Student: The target is a GSKIP domain-containing protein from Apocrita: MYGNRERILDAEQWKVEAQAIIDDVKSHVHDIAISEKLQSTNSSIYLNLTTLEHLRLTIQISADGFRIIGNQHDTVTDANVAETFETPYSLLDFISPQYRQSFSSALTAKLNKLEQKQ

The starting minibinder is: MLLNYRFFRRMSPKKKKYFLKYLLSALERQGIKLNDDKRKKYRRLLIELIMEERERERERERER

The predicted pose of the binder on its target:
Amino acid sequence: MYGNRERILDAEQWKVEAQAIIDDVKSHVHDIAISEKLQSTNSSIYLNLTTLEHLRLTIQISADGFRIIGNQHDTVTDANVAETFETPYSLLDFISPQYRQSFSSALTAKLNKLEQKQ
Amino acid sequence: MLLNYRFFRRMSPKKKKYFLKYLLSALERQGIKLNDDKRKKYRRLLIELIMEERERERERERER
């Protein structure tokens, strides 16, 4: 029987977006990976983050932004849904002082190199 | 790299403005003193850096 076989690709697109984010920040964290236990949906995906300080968190990515949704890996708690960050960079900057230093140093080095290209 | 052009391009104008303010704050934390003239200069340099990452991404896609 031919039903509607077209699938909304939003969940697969979220995996692509999540992997791009991981690749951007992985050198500035201890570990970051897509959660295999918290299923992605058409509207959201979950990451397991371990900061350079060894803080373990669950991050939700959605159209609303980036939220710390768990205070351990693979965890969803309502108590941690108080703040939505616009970017993964601002989330990490807020929670991880060592990320903040590592990112800022890399950014400054690249801007110094660009400025010297007069 | 720290600044993925694909991610920046999809940001709304409001998110782009906020993101640029965030990047300026990161420079201040590294000890860069930002008066009004230097804020304008570094804002332009940050945009230029993002556009350089766009060109590298386009070259990578063409090499496939």

Tutor: Every structure and effect here is computed, with outcomes judged at the predicted interface rather than measured.

Student: What do K15H and L45N do to the binder?

Tutor: The mutant ranks worse. In the starting design, our template, Lys15 rests against target Glu86, and Leu45 against target Leu114 and Glu115. The mutant cannot be placed reliably. Polar asparagine may be a poor neighbor for Leu114, but either mutation could be responsible.

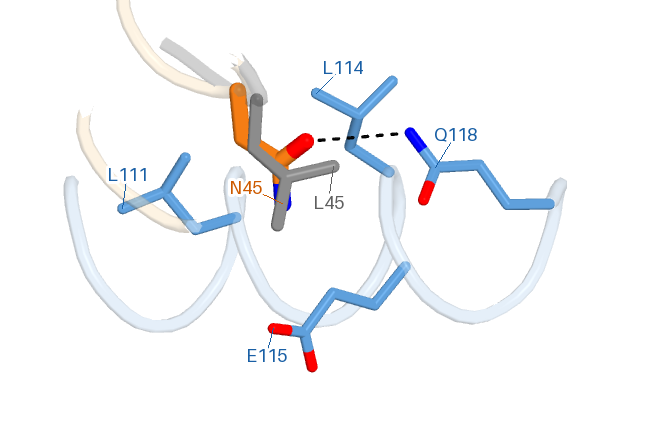
L45N is shown near target Leu114 and Glu115, with the old side chain gray, the new one orange and target residues blue. Here and below, any dashes link polar atoms that lie close in one sampled model; the text counts only contacts that most of the models share.

Student: How about E48K with E52R?

Tutor: The calculation is essentially indifferent, so the template stays. In the binder's third helix, position 48 gives up target Leu114 and only grazes Gln118, while Arg52 settles against Leu114. One long side chain may simply replace another there.

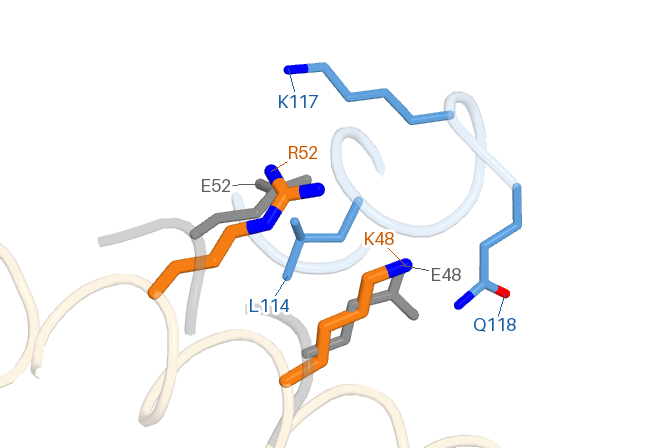
E48K and E52R appear with target Leu114, Lys117 and Gln118.

Student: And R10L with F19Y?

Tutor: That pair is disfavored by the calculation. In the template, Arg10 forms a salt bridge with target Glu17, and Phe19 lies against target Tyr89. Leucine cannot supply the charge, and tyrosine adds a hydroxyl to a hydrophobic contact. The mutant's placement is too uncertain to reveal new contacts.

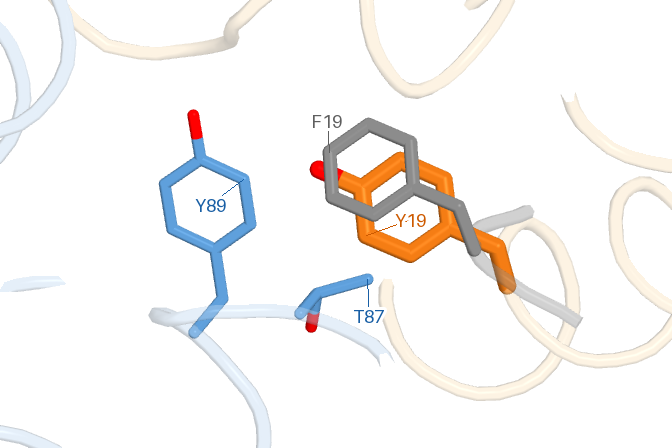
F19Y is drawn beside target Thr87 and Tyr89.

Student: What happens with F7V and Y22K?

Tutor: They are expected to hurt. Binder Phe7 meets target Phe66, Thr87 and Pro88, while binder Tyr22 covers target Tyr89, Asp93 and Phe103 and hydrogen-bonds to the Tyr89 backbone. No dependable binding arrangement emerges, plausibly because removing both rings sacrifices too much hydrophobic surface.

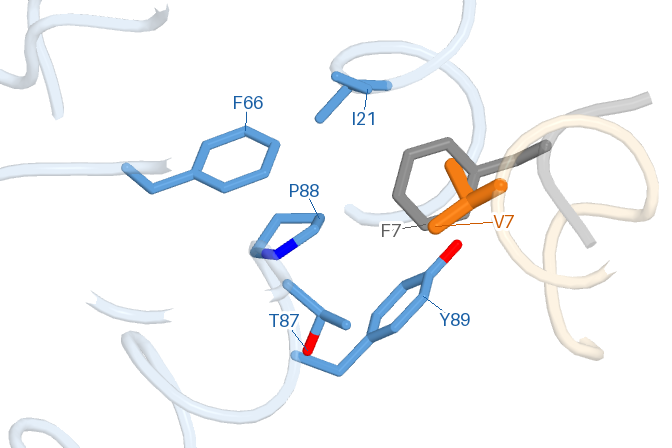
F7V is shown with target Phe66, Thr87 and Pro88.

Student: What about L3I and L46I?

Tutor: This mutant ranks better and becomes the template. Binder Ile3 brushes target Asp24 and Tyr89, where leucine had no lasting contact. Ile46 keeps target Leu111 but loses Leu107. Elsewhere, binder Ala26 gains a backbone hydrogen bond to target Ser104, and binder Tyr22 loses its packing against Tyr89. These mixed changes don't clearly explain the gain.

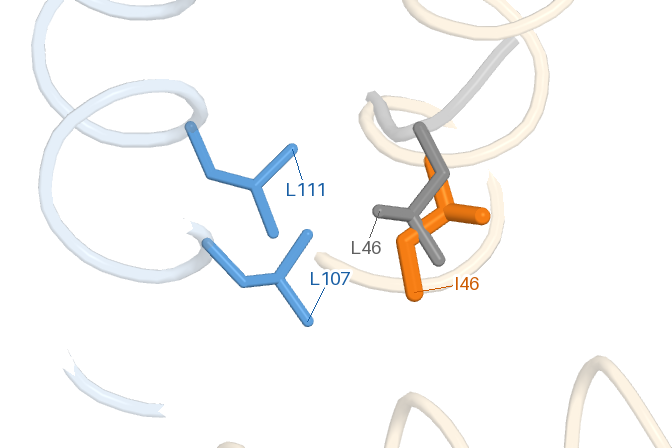
L46I appears beside target Leu107 and Leu111.

Student: Suppose we add M1S, F7L and Y18R.

Tutor: The modelled interaction gets stronger, and all three carry forward. Binder Ser1 hydrogen-bonds to target Asp24, which methionine merely leaned on. Leu7 trades target Ile21 and Phe66 for Thr87 and Tyr89, keeping Pro88. Arg18 forms a salt bridge with target Glu86, where tyrosine had no stable partner. Polar partners plausibly suit these acidic residues, though the credit cannot be divided.

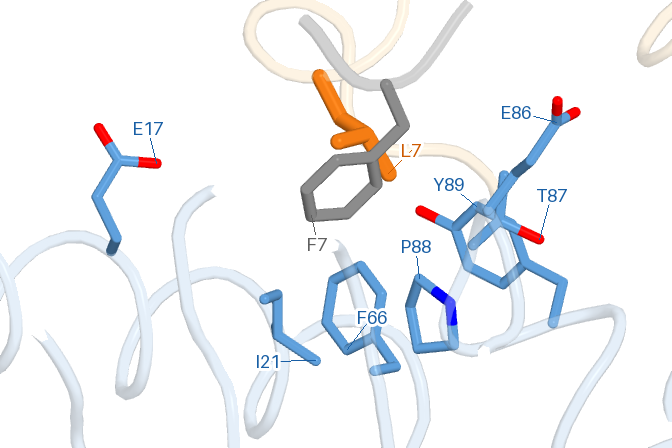
F7L is drawn among target Ile21, Phe66, Thr87, Pro88 and Tyr89.

Student: Do E53L and R56Q matter?

Tutor: The ranking hardly moves, and the template stands. Neither third-helix position holds a persistent target contact before or after, which probably explains the tolerance.

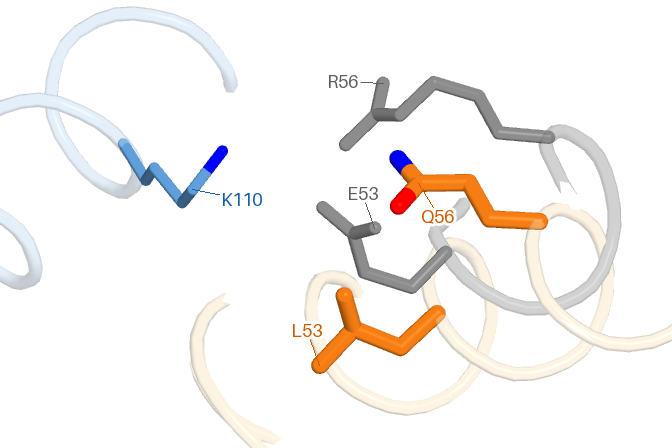
E53L and R56Q are shown with target Lys110.

Student: How do N4S and Q30N fare?

Tutor: They are computed to be favorable, giving a new template. Binder Ser4 keeps the backbone hydrogen bonds to target Asp24 and Tyr89, although asparagine's side-chain bond to Asp24 goes. Asn30 retains the hydrogen bond to target Gln101 and adds one to Thr108. Binder Leu2 also reaches target His28, and Ile3 settles against Tyr89, so a small residue at 4 may help this loop fit.

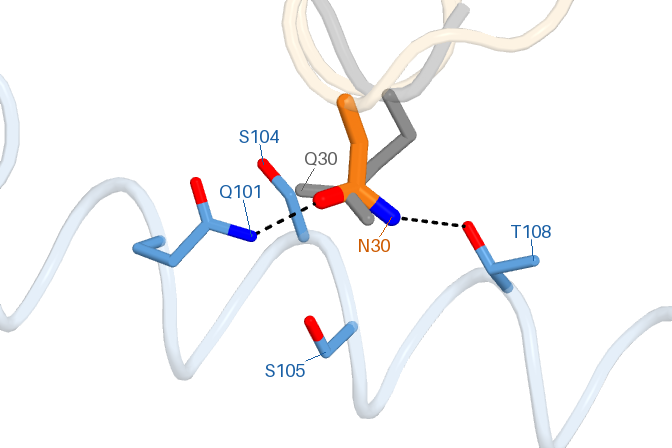
Q30N appears with target Gln101, Ser104, Ser105 and Thr108.

Student: What of L2V plus R44W?

Tutor: The mutant ranks worse. Binder Leu2 nestles among target His28, Phe103, Ala106, Leu107 and Lys110, and the shorter valine misses His28 and Ala106. Position 44 stays clear of the target with either side chain, so a poorer fit at 2 is the likelier cause.

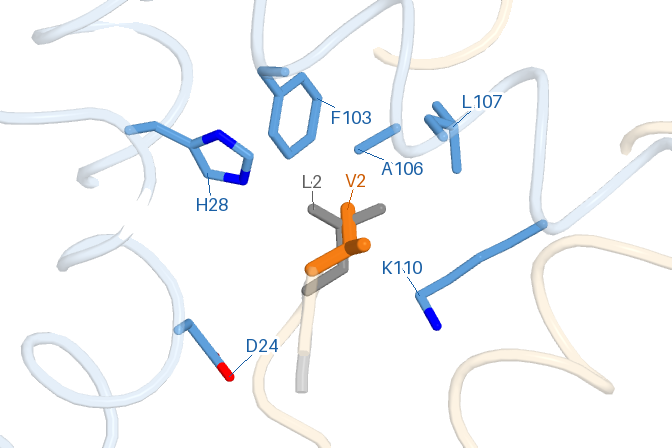
L2V is drawn near target His28, Phe103, Ala106, Leu107 and Lys110.

Student: And L2Y with R6M?

Tutor: The calculation strongly disfavors them. Binder Tyr2 hydrogen-bonds to the backbone of target Phe103 and Leu107 but loses His28. Met6 touches target Val16 in place of arginine's salt bridge to Glu17. The new hydrogen bonds apparently cannot offset the lost charge pair, an altered fit, or both.

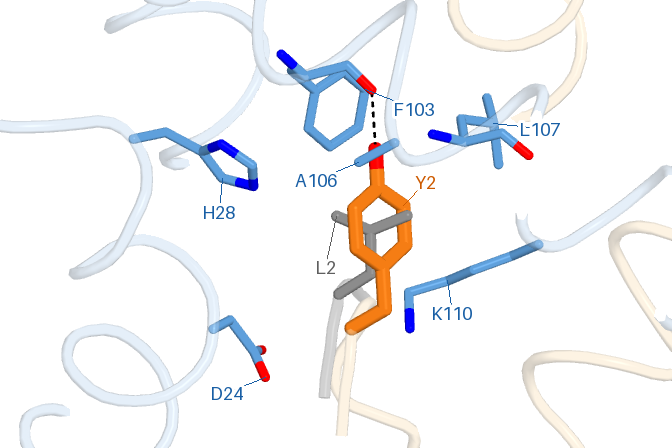
L2Y is shown with target His28, Phe103 and Leu107.

Student: What do R6E and M11T do?

Tutor: The modelled interaction weakens. Binder Glu6 cannot pair with target Glu17 and instead lies against Tyr89, bonding to it through the backbone. Thr11 loses methionine's faint touch on target Thr87. Binder Ser1, Ser4 and Leu7 also lose contacts, suggesting that the charge reversal displaces this segment.

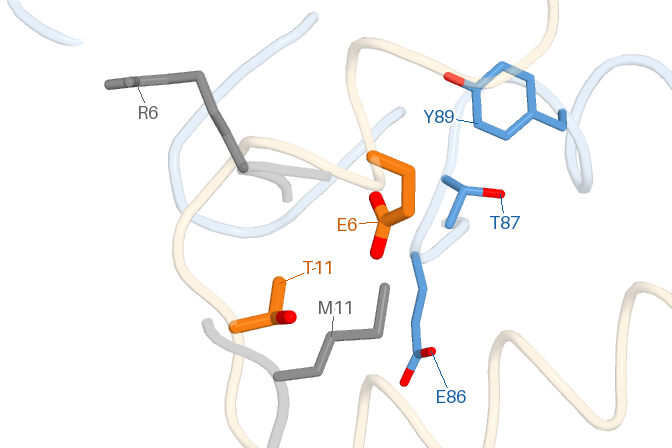
R6E and M11T appear near target Glu86, Thr87 and Tyr89, with the old binder laid onto the new pose.

Student: How about K15Q and N30Q?

Tutor: They are computed to be about neutral, so neither is kept. Binder Gln15 only skims target Glu86, where lysine rested. Gln30 lies along target Ser104 and Ser105 without asparagine's hydrogen bonds to Gln101 and Thr108, so those bonds seem dispensable.

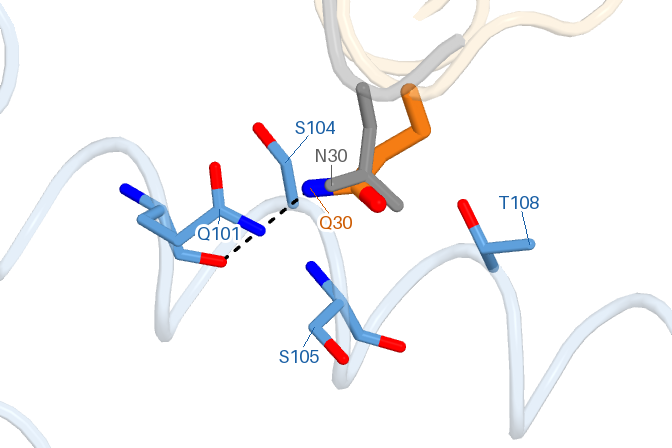
N30Q is drawn with target Gln101, Ser104, Ser105 and Thr108.

Student: What about L7A with M11L?

Tutor: That is expected to hurt a great deal. In this template, Leu7 fills a patch formed by target Phe66, Thr87, Pro88 and Tyr89, whereas alanine scarcely reaches Tyr89. Leu11 gains contact with target Thr87, apparently too little compensation. Together with the Val7 mutant, this suggests position 7 needs bulk.

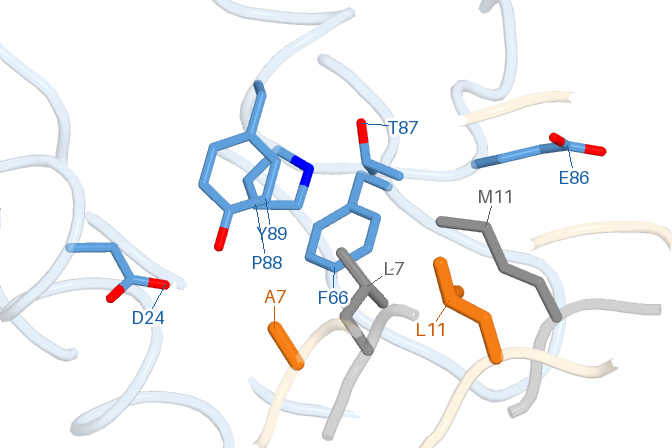
L7A and M11L are shown with target Phe66, Thr87, Pro88 and Tyr89.

Student: And L27A, L45V and I46Q together?

Tutor: The mutant ranks far worse, with no trustworthy placement. Binder Leu27 normally meets target Leu107, Thr108 and Leu111; Leu45 meets Leu114 and Glu115; and Ile46 meets Leu111. Shrinking two side chains and making the third polar probably strips the cover from this leucine-rich target helix.

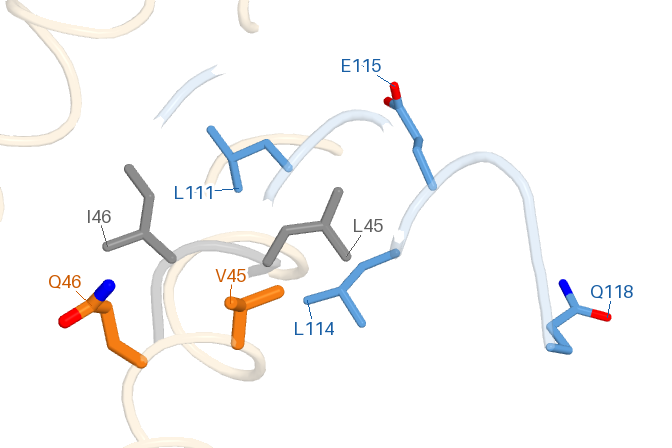
L45V and I46Q appear beside target Leu111, Leu114 and Glu115.

Student: What happens with S4E and F19Y?

Tutor: They are computed to be highly unfavorable. Binder Glu4 brings a negative charge close to target Asp24 and loses the backbone hydrogen bond to it, and binder Arg6 loses its salt bridge to target Glu17. Tyr19 keeps phenylalanine's contacts with target Thr87 and Tyr89. Repulsion is a plausible cause, although both mutants containing F19Y rank worse, so it may contribute.

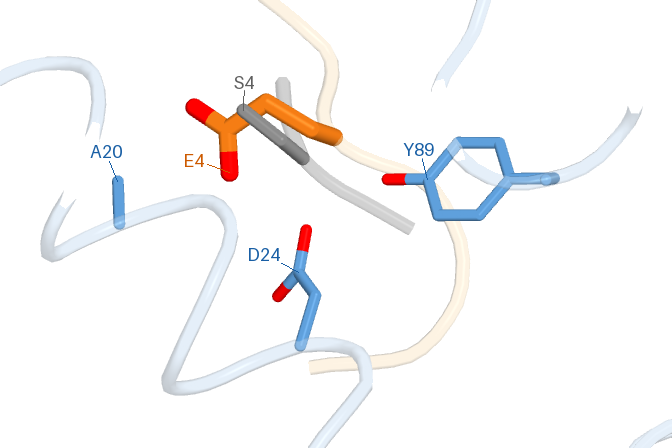
S4E is drawn near target Ala20, Asp24 and Tyr89.

Student: How does Y22F with N30Q come out?

Tutor: It is favored by the calculation and becomes the template. Binder Phe22 still lies against target Tyr89, Ser90 and Asp93, without tyrosine's hydrogen bond to the Tyr89 backbone. Gln30 again exchanges its hydrogen bonds for contact along target Ser104 and Ser105, and binder Ile3 gains target Phe103. N30Q was part of a neutral pair earlier, which hints at Y22F, but the contacts don't explain the gain.

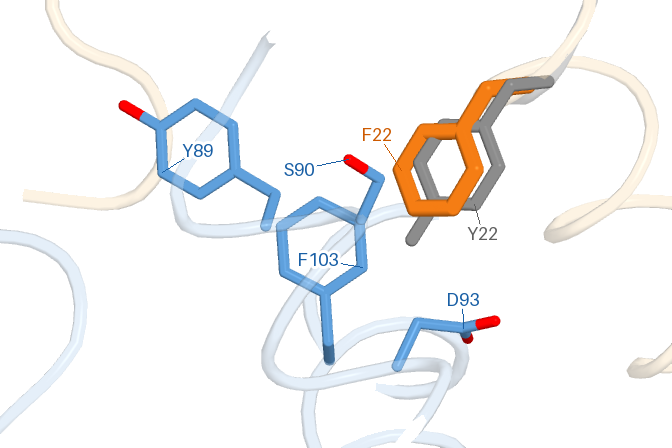
Y22F is shown with target Tyr89, Ser90, Asp93 and Phe103.

Student: What about S1R, I3F and P13G?

Tutor: The mutant ranks worse. Binder Arg1 gains a salt bridge with target Asp24, which serine now only brushes, and a hydrogen bond to the Ala20 backbone. However, Phe3 keeps target Tyr89 while losing Phe103. Position 13 is away from the target either way, though glycine may loosen the binder's second helix. An added salt bridge does not guarantee a better ranking.

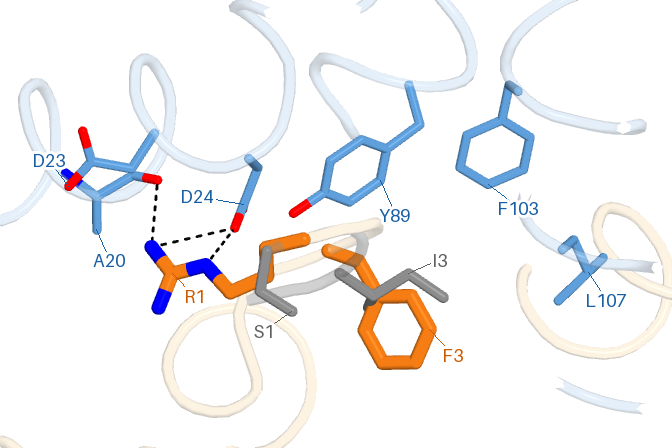
S1R and I3F appear with target Ala20, Asp24, Tyr89 and Phe103.

Student: And R18K with I32S?

Tutor: The calculation disfavors them heavily, and the mutant's position on the target becomes uncertain. Binder Arg18 pairs with target Glu86, while Ile32 only grazes target Thr108. Lysine keeps the charge but lacks arginine's broad hydrogen-bonding group, and serine might weaken the binder's own core. Both explanations are tentative.

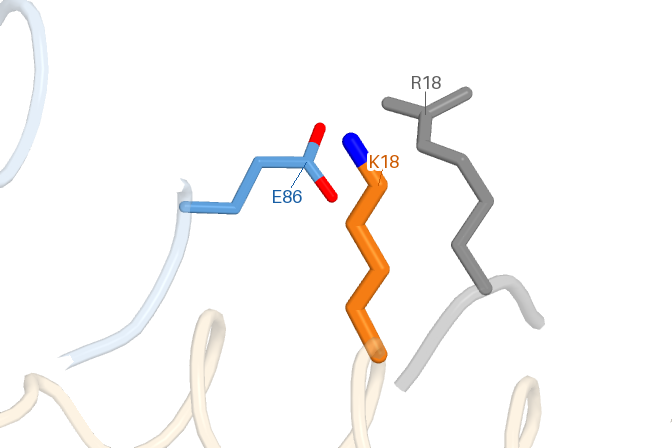
R18K is drawn beside target Glu86, with the mutant laid onto the earlier design's pose.

Student: Which design is best overall?

Tutor: The template carrying M1S, L3I, N4S, F7L, Y18R, Y22F and L46I, with position 30 back to glutamine. It ranks far better than the start, and its interface is predicted with confidence.

Its sequence is: SLISYRLFRRMSPKKKKRFLKFLLSALERQGIKLNDDKRKKYRRLIIELIMEERERERERERER

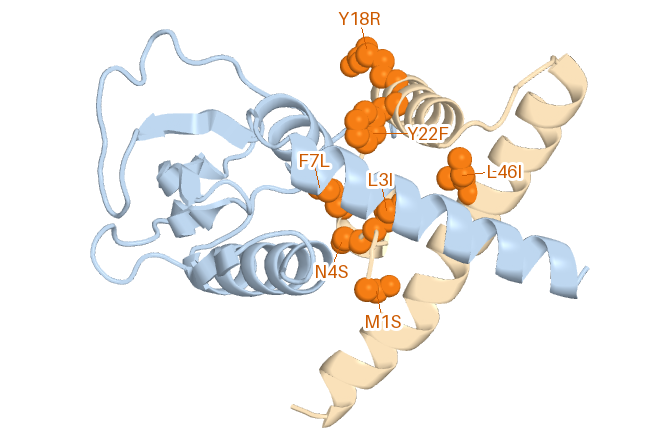
The final complex shows the target in pale blue and the binder in pale orange, with side chains that differ from the start as orange spheres.

Student: So what does this target want from a binder?

Tutor: The predictions favor substantial hydrophobic side chains on two patches. Binder Leu2, Leu23, Leu27, Tyr42, Leu45, Ile46 and Leu49 cover the target helix bearing Phe103, Leu107, Leu111 and Leu114. Binder Ile3, Leu7, Phe19 and Phe22 gather around target Tyr89, with Leu7 also reaching Phe66 and Pro88.

Around these patches, they favor positive partners for the target's acids: binder Arg6 and Arg10 for Glu17, Arg18 for Glu86, Arg29 for Asp93 and Lys41 for Glu115. Small, uncharged serine suits binder position 4, and either asparagine or glutamine fits at 30.

Since the mutations come in groups, individual effects remain inferences. Still, the predictions argue against acidic residues at binder positions 4 and 6, replacing the interface arginines, swapping Leu2 for valine or tyrosine, and smaller or polar side chains at 7, 27, 45 and 46.